A binder for this plasmid stabilization protein from Alphaproteobacteria faces a mixed chemical problem. The site is largely helical, with exposed hydrocarbon side chains lying among carboxylates and arginines. Covering the nonpolar surface also draws water away from the charged groups, which then need new partners.

The target sequence is: MTYTVIFSFEARMDLADLFDYLAEKAGEDFAQAYIRKIIDHCHRFDMFPRRGTLRDDIEPGLRLVGYRRRATIAFRVEEHTVTIARILYGGKSLGGPDDAEEDDDLL

The starting design, a 78-residue minibinder, is: MLELKRLKKRLGFYLYLFKPNNGITDEELLKFAKIMKEKAIERYEKNPEKSKYSKEEIKEFYDKFTEKVKEIVKKRNQ

The two are predicted to dock like this:
Amino acid sequence: MTYTVIFSFEARMDLADLFDYLAEKAGEDFAQAYIRKIIDHCHRFDMFPRRGTLRDDIEPGLRLVGYRRRATIAFRVEEHTVTIARILYGGKSLGGPDDAEEDDDLL
Amino acid sequence: MLELKRLKKRLGFYLYLFKPNNGITDEELLKFAKIMKEKAIERYEKNPEKSKYSKEEIKEFYDKFTEKVKEIVKKRNQ
């Protein structure tokens, strides 16, 4: 049993924004590689997608999972589809503390 | 002075991020093009001295990107 993984408009915008940020901080080759790795990781949600932390308090059915300690993938699981709703970087969250980007770039 | 090749590569990567794979409407794709232009101009205006491009060069390049997106939308409706 496998799910179709799709990215919402908002998630694609998040990826574009993250790409711009990382390209400025660490160069375009690094940024492209990082974004491709996140995308590849999300596509593996086609199997065993009910993972991470349920955050029904933010939105019904929303799940959060961390990616390499720097990013959070927000997604939903439906009958045959995993929808990637948001990609948050640097400690940003949908309903938690939100502040300036972390100053931790050892990139 | 950022080379035109780097801008083309960047816009190609944006298109990669927004390639249709279900769930992206024509309206959303056109909205993406508009937003990316607006963000680029806003970034320029925050720190013009850090920009490798003039404001006019940025506008022109993102207008070309918008034209490319319109072509993609047109093909999807054929």
């Amino acid at each position: 049993m496998t799910y179709t993984v799709i990215f919402s408009f908002e998630a694609r915008m998040d990826l574009a924004d993250l790409f711009d940020y990382l390209a400025e901080k660490a160069g375009e080759d690094f940024a492209q590689a990082y974004i491709r790795k996140i995308i590849d990781h999300c596509h593996r949600f086609d199997m065993f997608p009910r993972r991470g932390t349920l955050r029904d308090d933010i939105e019904p059915g929303l799940r959060l999972v961390g990616y390499r300690r720097r990013a959070t993938i927000a997604f939903r699981v439906e009958e045959h589809t995993v929808t990637i709703a948001r990609i948050l970087y640097g400690g940003k969250s949908l309903g938690g503390p939100d502040d300036a980007e972390e100053d931790d770039d050892l990139l | 002075m950022l080379e035109l090749k780097r801008l083309k590569k960047r816009l190609g990567f944006y298109l990669y991020l927004f390639k249709p794979n279900n769930g992206i409407t024509d309206e959303e794709l056109l909205k993406f093009a508009k937003i990316m232009k607006e963000k680029a101009i806003e970034r320029y205006e925050k720190n013009p001295e850090k920009s490798k491009y003039s404001k006019e060069e940025i506008k022109e390049f993102y207008d070309k990107f918008t034209e490319k997106v319109k072509e993609i939308v047109k093909k999807r409706n054929q």

Every statement about binding here derives from a prediction of the interface, so structures and outcomes are computed rather than measured.

The binder's first helix lays Phe13, Tyr14, Tyr16 and Leu17 across a patch that includes target Leu15, Ala16, Phe19, Ile35 and Ile39. The following loop passes target Arg12. The second helix covers target Phe9 and Met13 and forms salt bridges to target Asp17 and Asp20.

## Trial 1: Arg10His

Arg10His, in the first helix, is predicted to bind better than the starting design. The arginine rests on target Phe19 and forms a salt bridge with target Glu28. Histidine keeps the aromatic contact and hydrogen-bonds to both Asp20 and Glu28 of the target. A compact ring engaging two carboxylates apparently suits this spot better than one flexible ion pair. The mutation is carried forward.

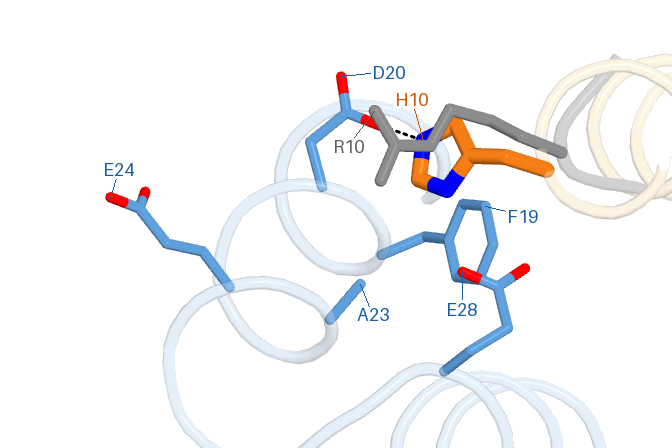
Arg10His near target Phe19, Asp20 and Glu28, with the old side chain gray, the new one orange and target residues blue. In every panel, a dashed line is a polar contact in that particular model; the description keeps to bonds found in a majority of the models.

## Trial 2: Phe13Pro

The predicted effect of Phe13Pro is strongly negative. In the best design so far, the phenyl ring lies against target Phe19, Gln32, Ile35 and Arg36. With proline, the binder cannot be placed reliably. Proline both removes the ring and lacks the amide hydrogen a helix uses, so packing and backbone may suffer together.

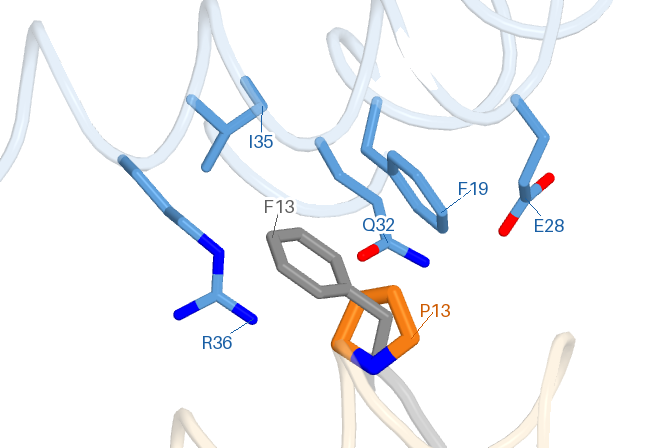
Phe13Pro laid onto the earlier design's pose, beside target Phe19, Gln32, Ile35 and Arg36.

## Trial 3: Ile24Leu

With Ile24Leu in the loop, the design is predicted to bind worse. Both isomers touch target Phe9 and Arg12, while a backbone hydrogen bond to that arginine moves from binder Pro20 to Leu17. The different branching may shift the loop, but the contacts offer no clear explanation.

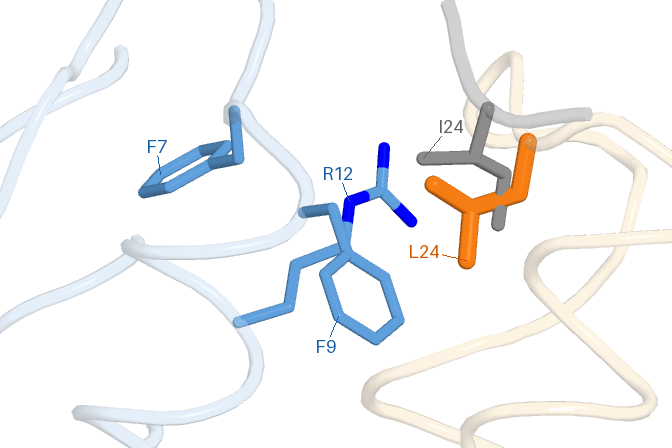
Ile24Leu beside target Phe7, Phe9 and Arg12.

## Trial 4: Tyr14Leu/Glu28Asn

Tyr14Leu/Glu28Asn is predicted to bind far worse. Leucine meets target Ala16 and Phe19 but cannot replace the tyrosine's hydrogen bond to target Asp20, and binder Tyr16 leaves target Arg36 and Ile39. Binder position 28, in the second helix, touches target Phe9 either way. The lost hydroxyl is a plausible cause, although this trial does not separate the mutations.

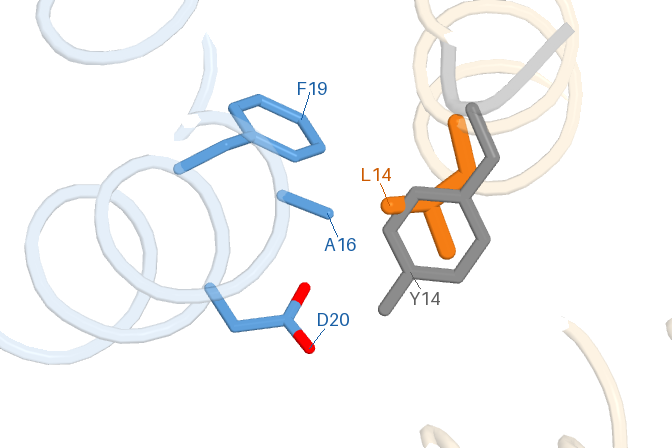
Tyr14Leu with target Ala16, Phe19 and Asp20.

## Trial 5: His10Thr

His10Thr has a large negative predicted effect. Threonine still touches target Phe19 and hydrogen-bonds to target Glu28, but loses both the packing and the hydrogen bond with target Asp20. It is probably too short to span the two acids, and its β-branching is generally unfavorable in a helix.

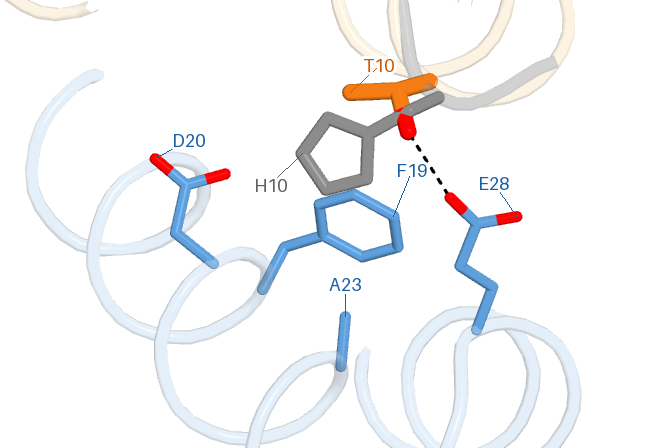
His10Thr among target Phe19, Asp20, Ala23 and Glu28.

## Trial 6: Tyr14Met

The Tyr14Met variant is predicted to bind much worse. Methionine lies against target Ala16, Phe19 and Asp20, yet offers the carboxylate no hydrogen bond. Binder Tyr16 also loses target Arg36, and binder Met36 loses target Ala16. Together with the leucine variant, this suggests that nonpolar contact alone cannot stand in for a ring tipped with a donor.

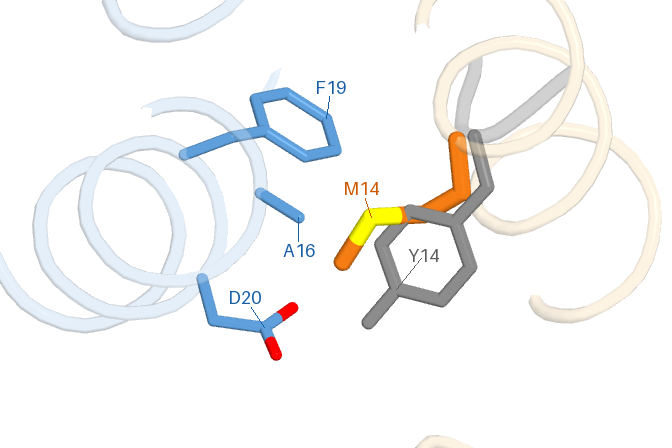
Tyr14Met against target Ala16, Phe19 and Asp20.

## Trial 7: His10Asp

For His10Asp, the predicted effect is negative. Aspartate stays on target Phe19, but gives up both of histidine's hydrogen bonds and brings a like charge close to target Glu28. That glutamate gains a salt bridge from binder Arg6, which may be why the penalty is smaller than with threonine.

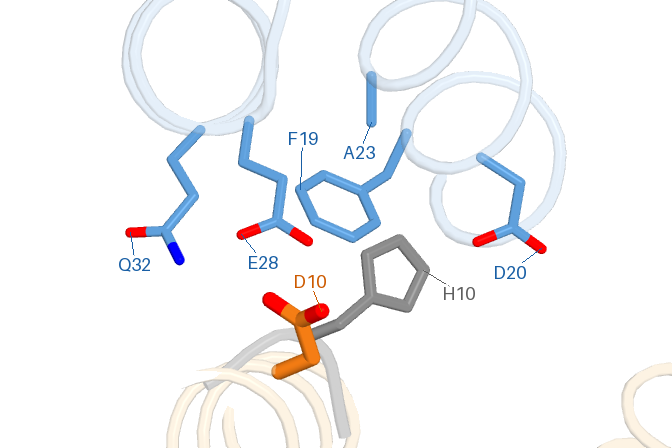
His10Asp near target Phe19, Asp20 and Glu28.

## Trial 8: Phe13Met

Phe13Met is predicted to bind far worse. Methionine retains target Phe19, Gln32 and Ile35 but misses Arg36. Its neighbors loosen too: binder His10 loses its packing against target Asp20, and binder Tyr14 against target Phe19. A flexible chain seems unable to seat the helix as the broad, flat ring does.

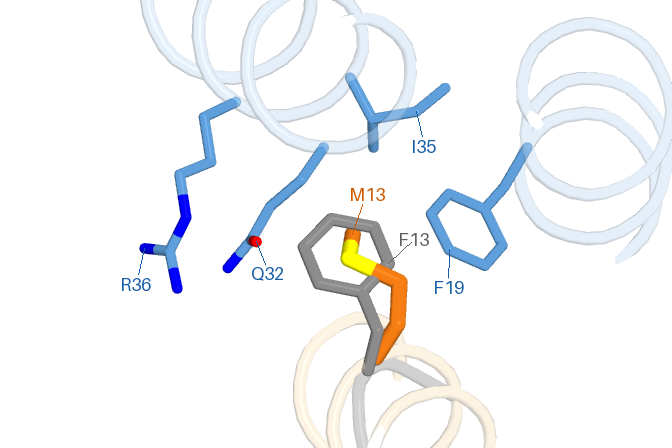
Phe13Met with target Phe19, Gln32, Ile35 and Arg36.

## Trial 9: Phe13Leu

Phe13Leu gives a strongly negative predicted effect. The ring's contacts with target Phe19, Gln32, Ile35 and Arg36 give way to a complex too uncertain to interpret. Since leucine is hydrophobic and favors helices, those properties alone appear insufficient here.

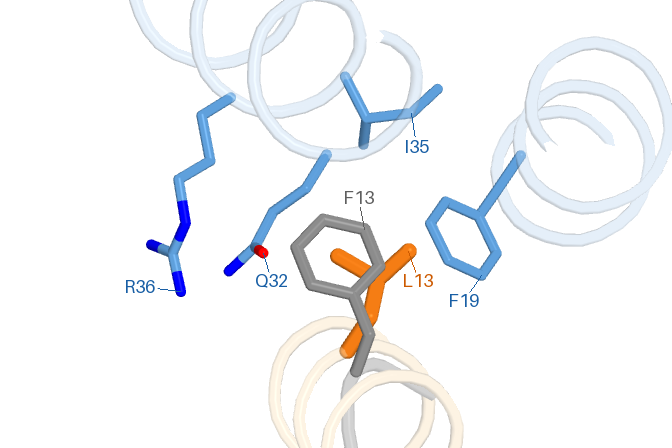
Phe13Leu beside target Phe19, Gln32, Ile35 and Arg36.

## Trial 10: Tyr16Trp/Gly23Thr

The pair Tyr16Trp/Gly23Thr is predicted to bind much worse. Tryptophan covers target Arg36 and Ile39, as tyrosine does. In the loop, threonine grazes target Arg12 where glycine has no steady contact, and binder Ile24 loses its hold on that arginine. Either the larger ring or the loss of glycine's backbone freedom could be responsible.

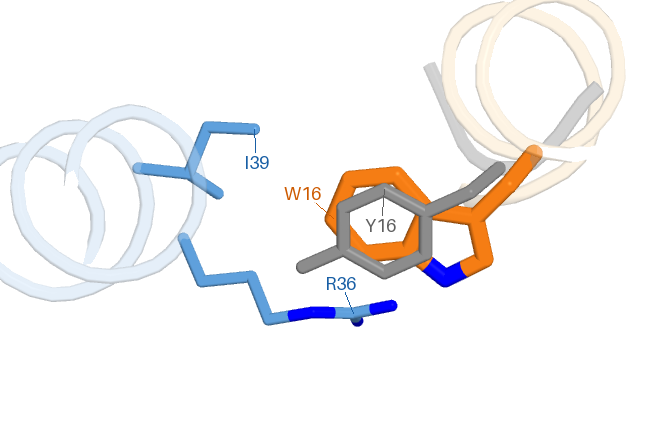
Tyr16Trp against target Arg36 and Ile39.

## Trial 11: Leu17Phe/Ile24Ala

For Leu17Phe/Ile24Ala, the predicted effect is large and negative. Phenylalanine keeps target Leu15 and trades Ala16 for Ile35 and Ile39, while binder His10, Phe13 and Tyr14 each lose an interaction. Alanine in the loop gives up target Phe9 and only brushes Arg12. Added bulk may displace the helix while the loop loses support, but the two effects cannot be told apart.

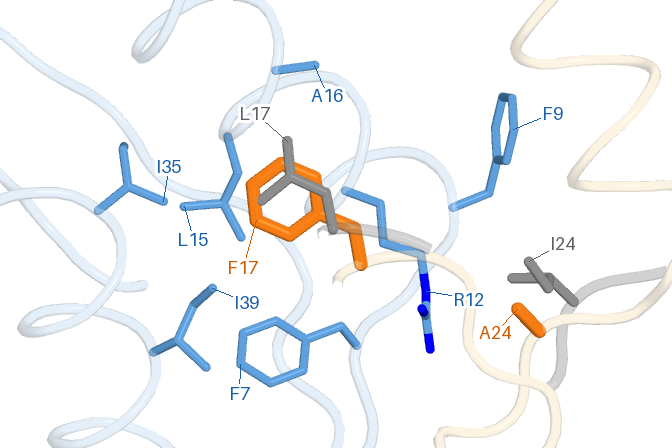
Leu17Phe/Ile24Ala with target Phe9, Arg12, Leu15, Ala16, Ile35 and Ile39.

## Trial 12: Leu17Ile/Phe32Ile

Leu17Ile/Phe32Ile is predicted to bind far worse. Binder Ile17 keeps target Leu15 and Ala16 and adds Arg12, Phe19 and Ile35. In the second helix, binder Phe32 touches target Met13 and Ala16, whereas Ile32 makes no lasting contact. With gains at one position and losses at the other, the contacts do not establish the cause.

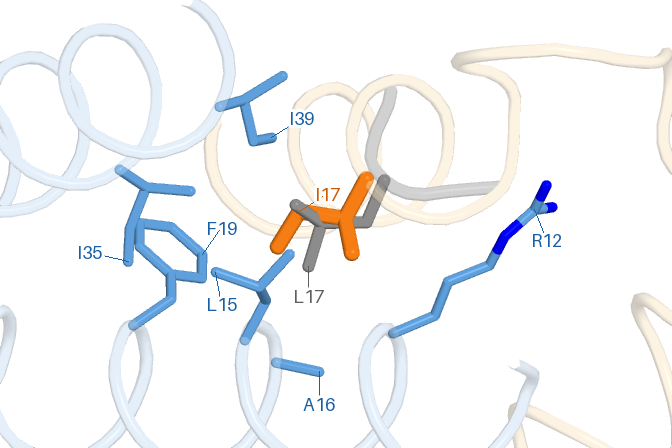
Leu17Ile among target Arg12, Leu15, Ala16, Phe19 and Ile35.

## Trial 13: Lys9Arg

The predicted effect of Lys9Arg is essentially neutral, and lysine stays. Either residue in this first-helix position forms a salt bridge with target Asp29, though arginine drops the packing against target Glu28. The charge probably matters more than the group that carries it.

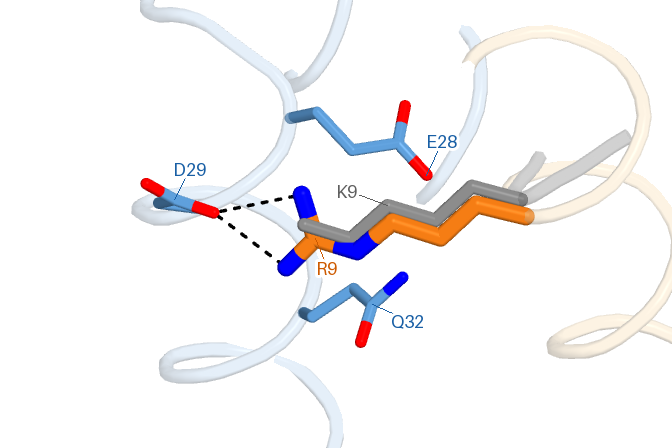
Lys9Arg near target Glu28, Asp29 and Gln32.

## Trial 14: Phe13Arg/Phe32Tyr

With Phe13Arg/Phe32Tyr, the design is predicted to bind much worse, and no dependable bound arrangement emerges. Arginine would bring a charge to the ring's seat by target Phe19 and Ile35, and tyrosine a hydroxyl near target Met13 and Ala16. The single mutations at binder position 13 suggest that losing that ring could suffice, leaving the tyrosine's effect unknown.

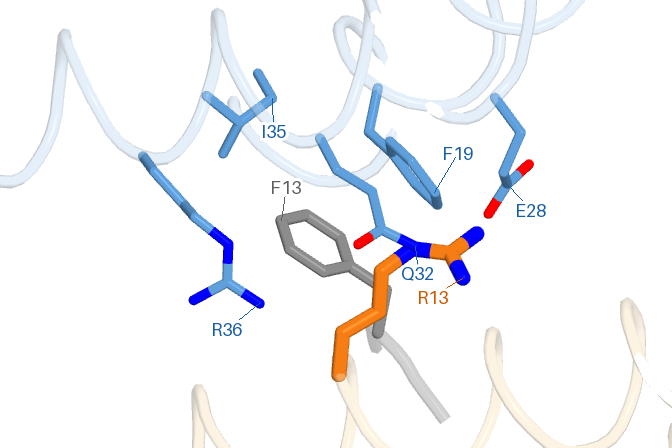
Phe13Arg superposed on the earlier design's pose, with target Phe19, Gln32, Ile35 and Arg36.

## Trial 15: Phe13Ile/Phe32Met

Phe13Ile/Phe32Met has a strongly negative predicted effect. Isoleucine reaches target Phe19 and Gln32 but no longer Ile35 or Arg36, and methionine keeps target Met13 but not Ala16. Binder Tyr14 and Tyr16 also lose packing. This fits a need for the ring at position 13, though both mutations may contribute.

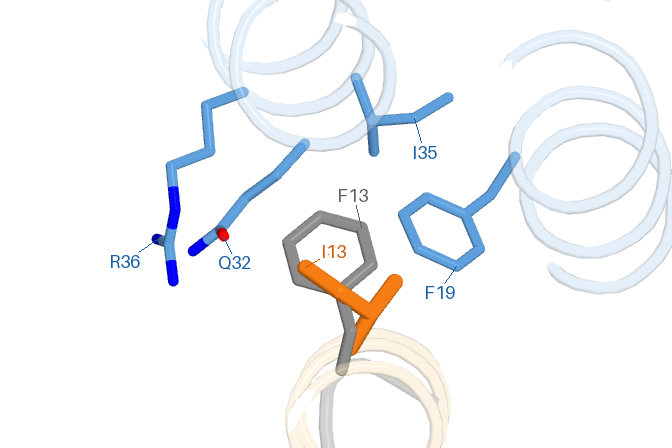
Phe13Ile beside target Phe19, Gln32, Ile35 and Arg36.

## Trial 16: Leu17Ile/Lys19Asn

Leu17Ile/Lys19Asn is predicted to bind better than the best design so far, and both mutations join His10. Isoleucine again extends leucine's contacts to target Arg12, Phe19 and Ile35, and here its backbone hydrogen-bonds to that arginine. In the loop, asparagine just skims target Arg12, where lysine has no stable contact.

Fuller packing at position 17 is a reasonable explanation, but neither mutation is tested alone. The contrast with trial 12 shows how much the outcome depends on the mutation that accompanies Ile17.

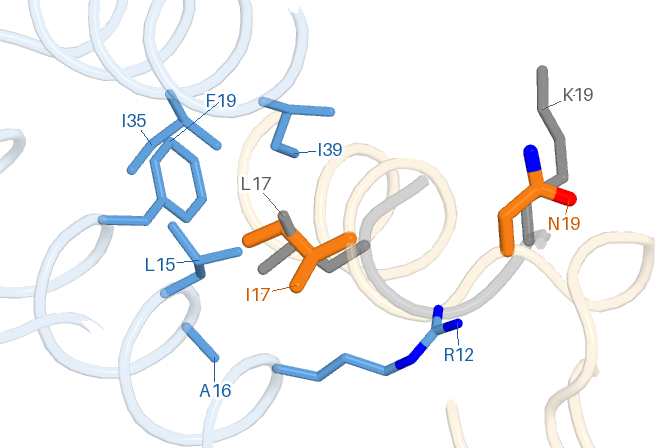
Leu17Ile/Lys19Asn with target Arg12, Leu15, Ala16, Phe19 and Ile35.

## Trial 17: Phe32Ala/Tyr53Val

The predicted effect of Phe32Ala/Tyr53Val is positive, and both mutations are kept. Alanine gives up the ring's packing on target Met13 and Ala16, leaving only glancing contact with target Phe9 and Met13. Binder Phe18 moves off target Phe9 and Arg12 to pack against Ala16, and the backbones of binder Phe18 and Asn19 take over from Ile17 in hydrogen-bonding to target Arg12.

Removing bulk may let these neighbors settle, which would also mean that lost contact at position 32 is a poor explanation for trial 12. Binder position 53, in a loop, has no steady target contact before or after, but could act through the fold.

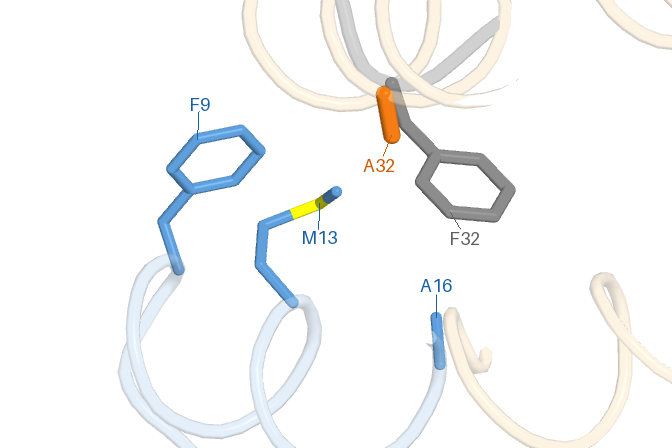
Phe32Ala near target Phe9, Met13 and Ala16.

## What the target wants

The best design overall carries Arg10His/Leu17Ile/Lys19Asn/Phe32Ala/Tyr53Val. It is predicted to bind far better than the start, and its interface is modelled with confidence.

Its sequence is: MLELKRLKKHLGFYLYIFNPNNGITDEELLKAAKIMKEKAIERYEKNPEKSKVSKEEIKEFYDKFTEKVKEIVKKRNQ

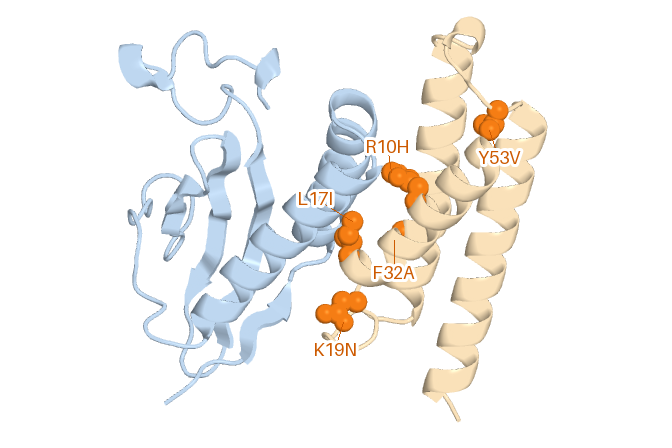
The final complex, with the target pale blue, the binder pale orange and side chains that differ from the start as orange spheres.

The predictions favor a first helix shaped closely to the patch around target Phe19. Binder position 13 calls for phenylalanine, and position 17 does best with isoleucine, in company with Asn19. At the acidic edge, the preferred side chains both pack and hydrogen-bond: binder His10 spans target Asp20 and Glu28, and binder Tyr14 gives that aspartate another partner. Binder Tyr16 covers target Arg36 and Ile39.

Around this core, the favored design offers loop backbone groups and Ile24 to target Arg12. It keeps positive charges at positions 9, 39 and 43, opposite target Asp29, Asp17 and Asp20, although only the first is varied here. Position 32 can be small, at least alongside Val53.

The predictions argue against proline or aliphatic side chains at binder position 13, nonpolar replacements at 14, and short or acidic residues at 10. They also disfavor leucine at 24 and, less certainly because the mutations come in pairs, extra bulk at 16, 17 or 23.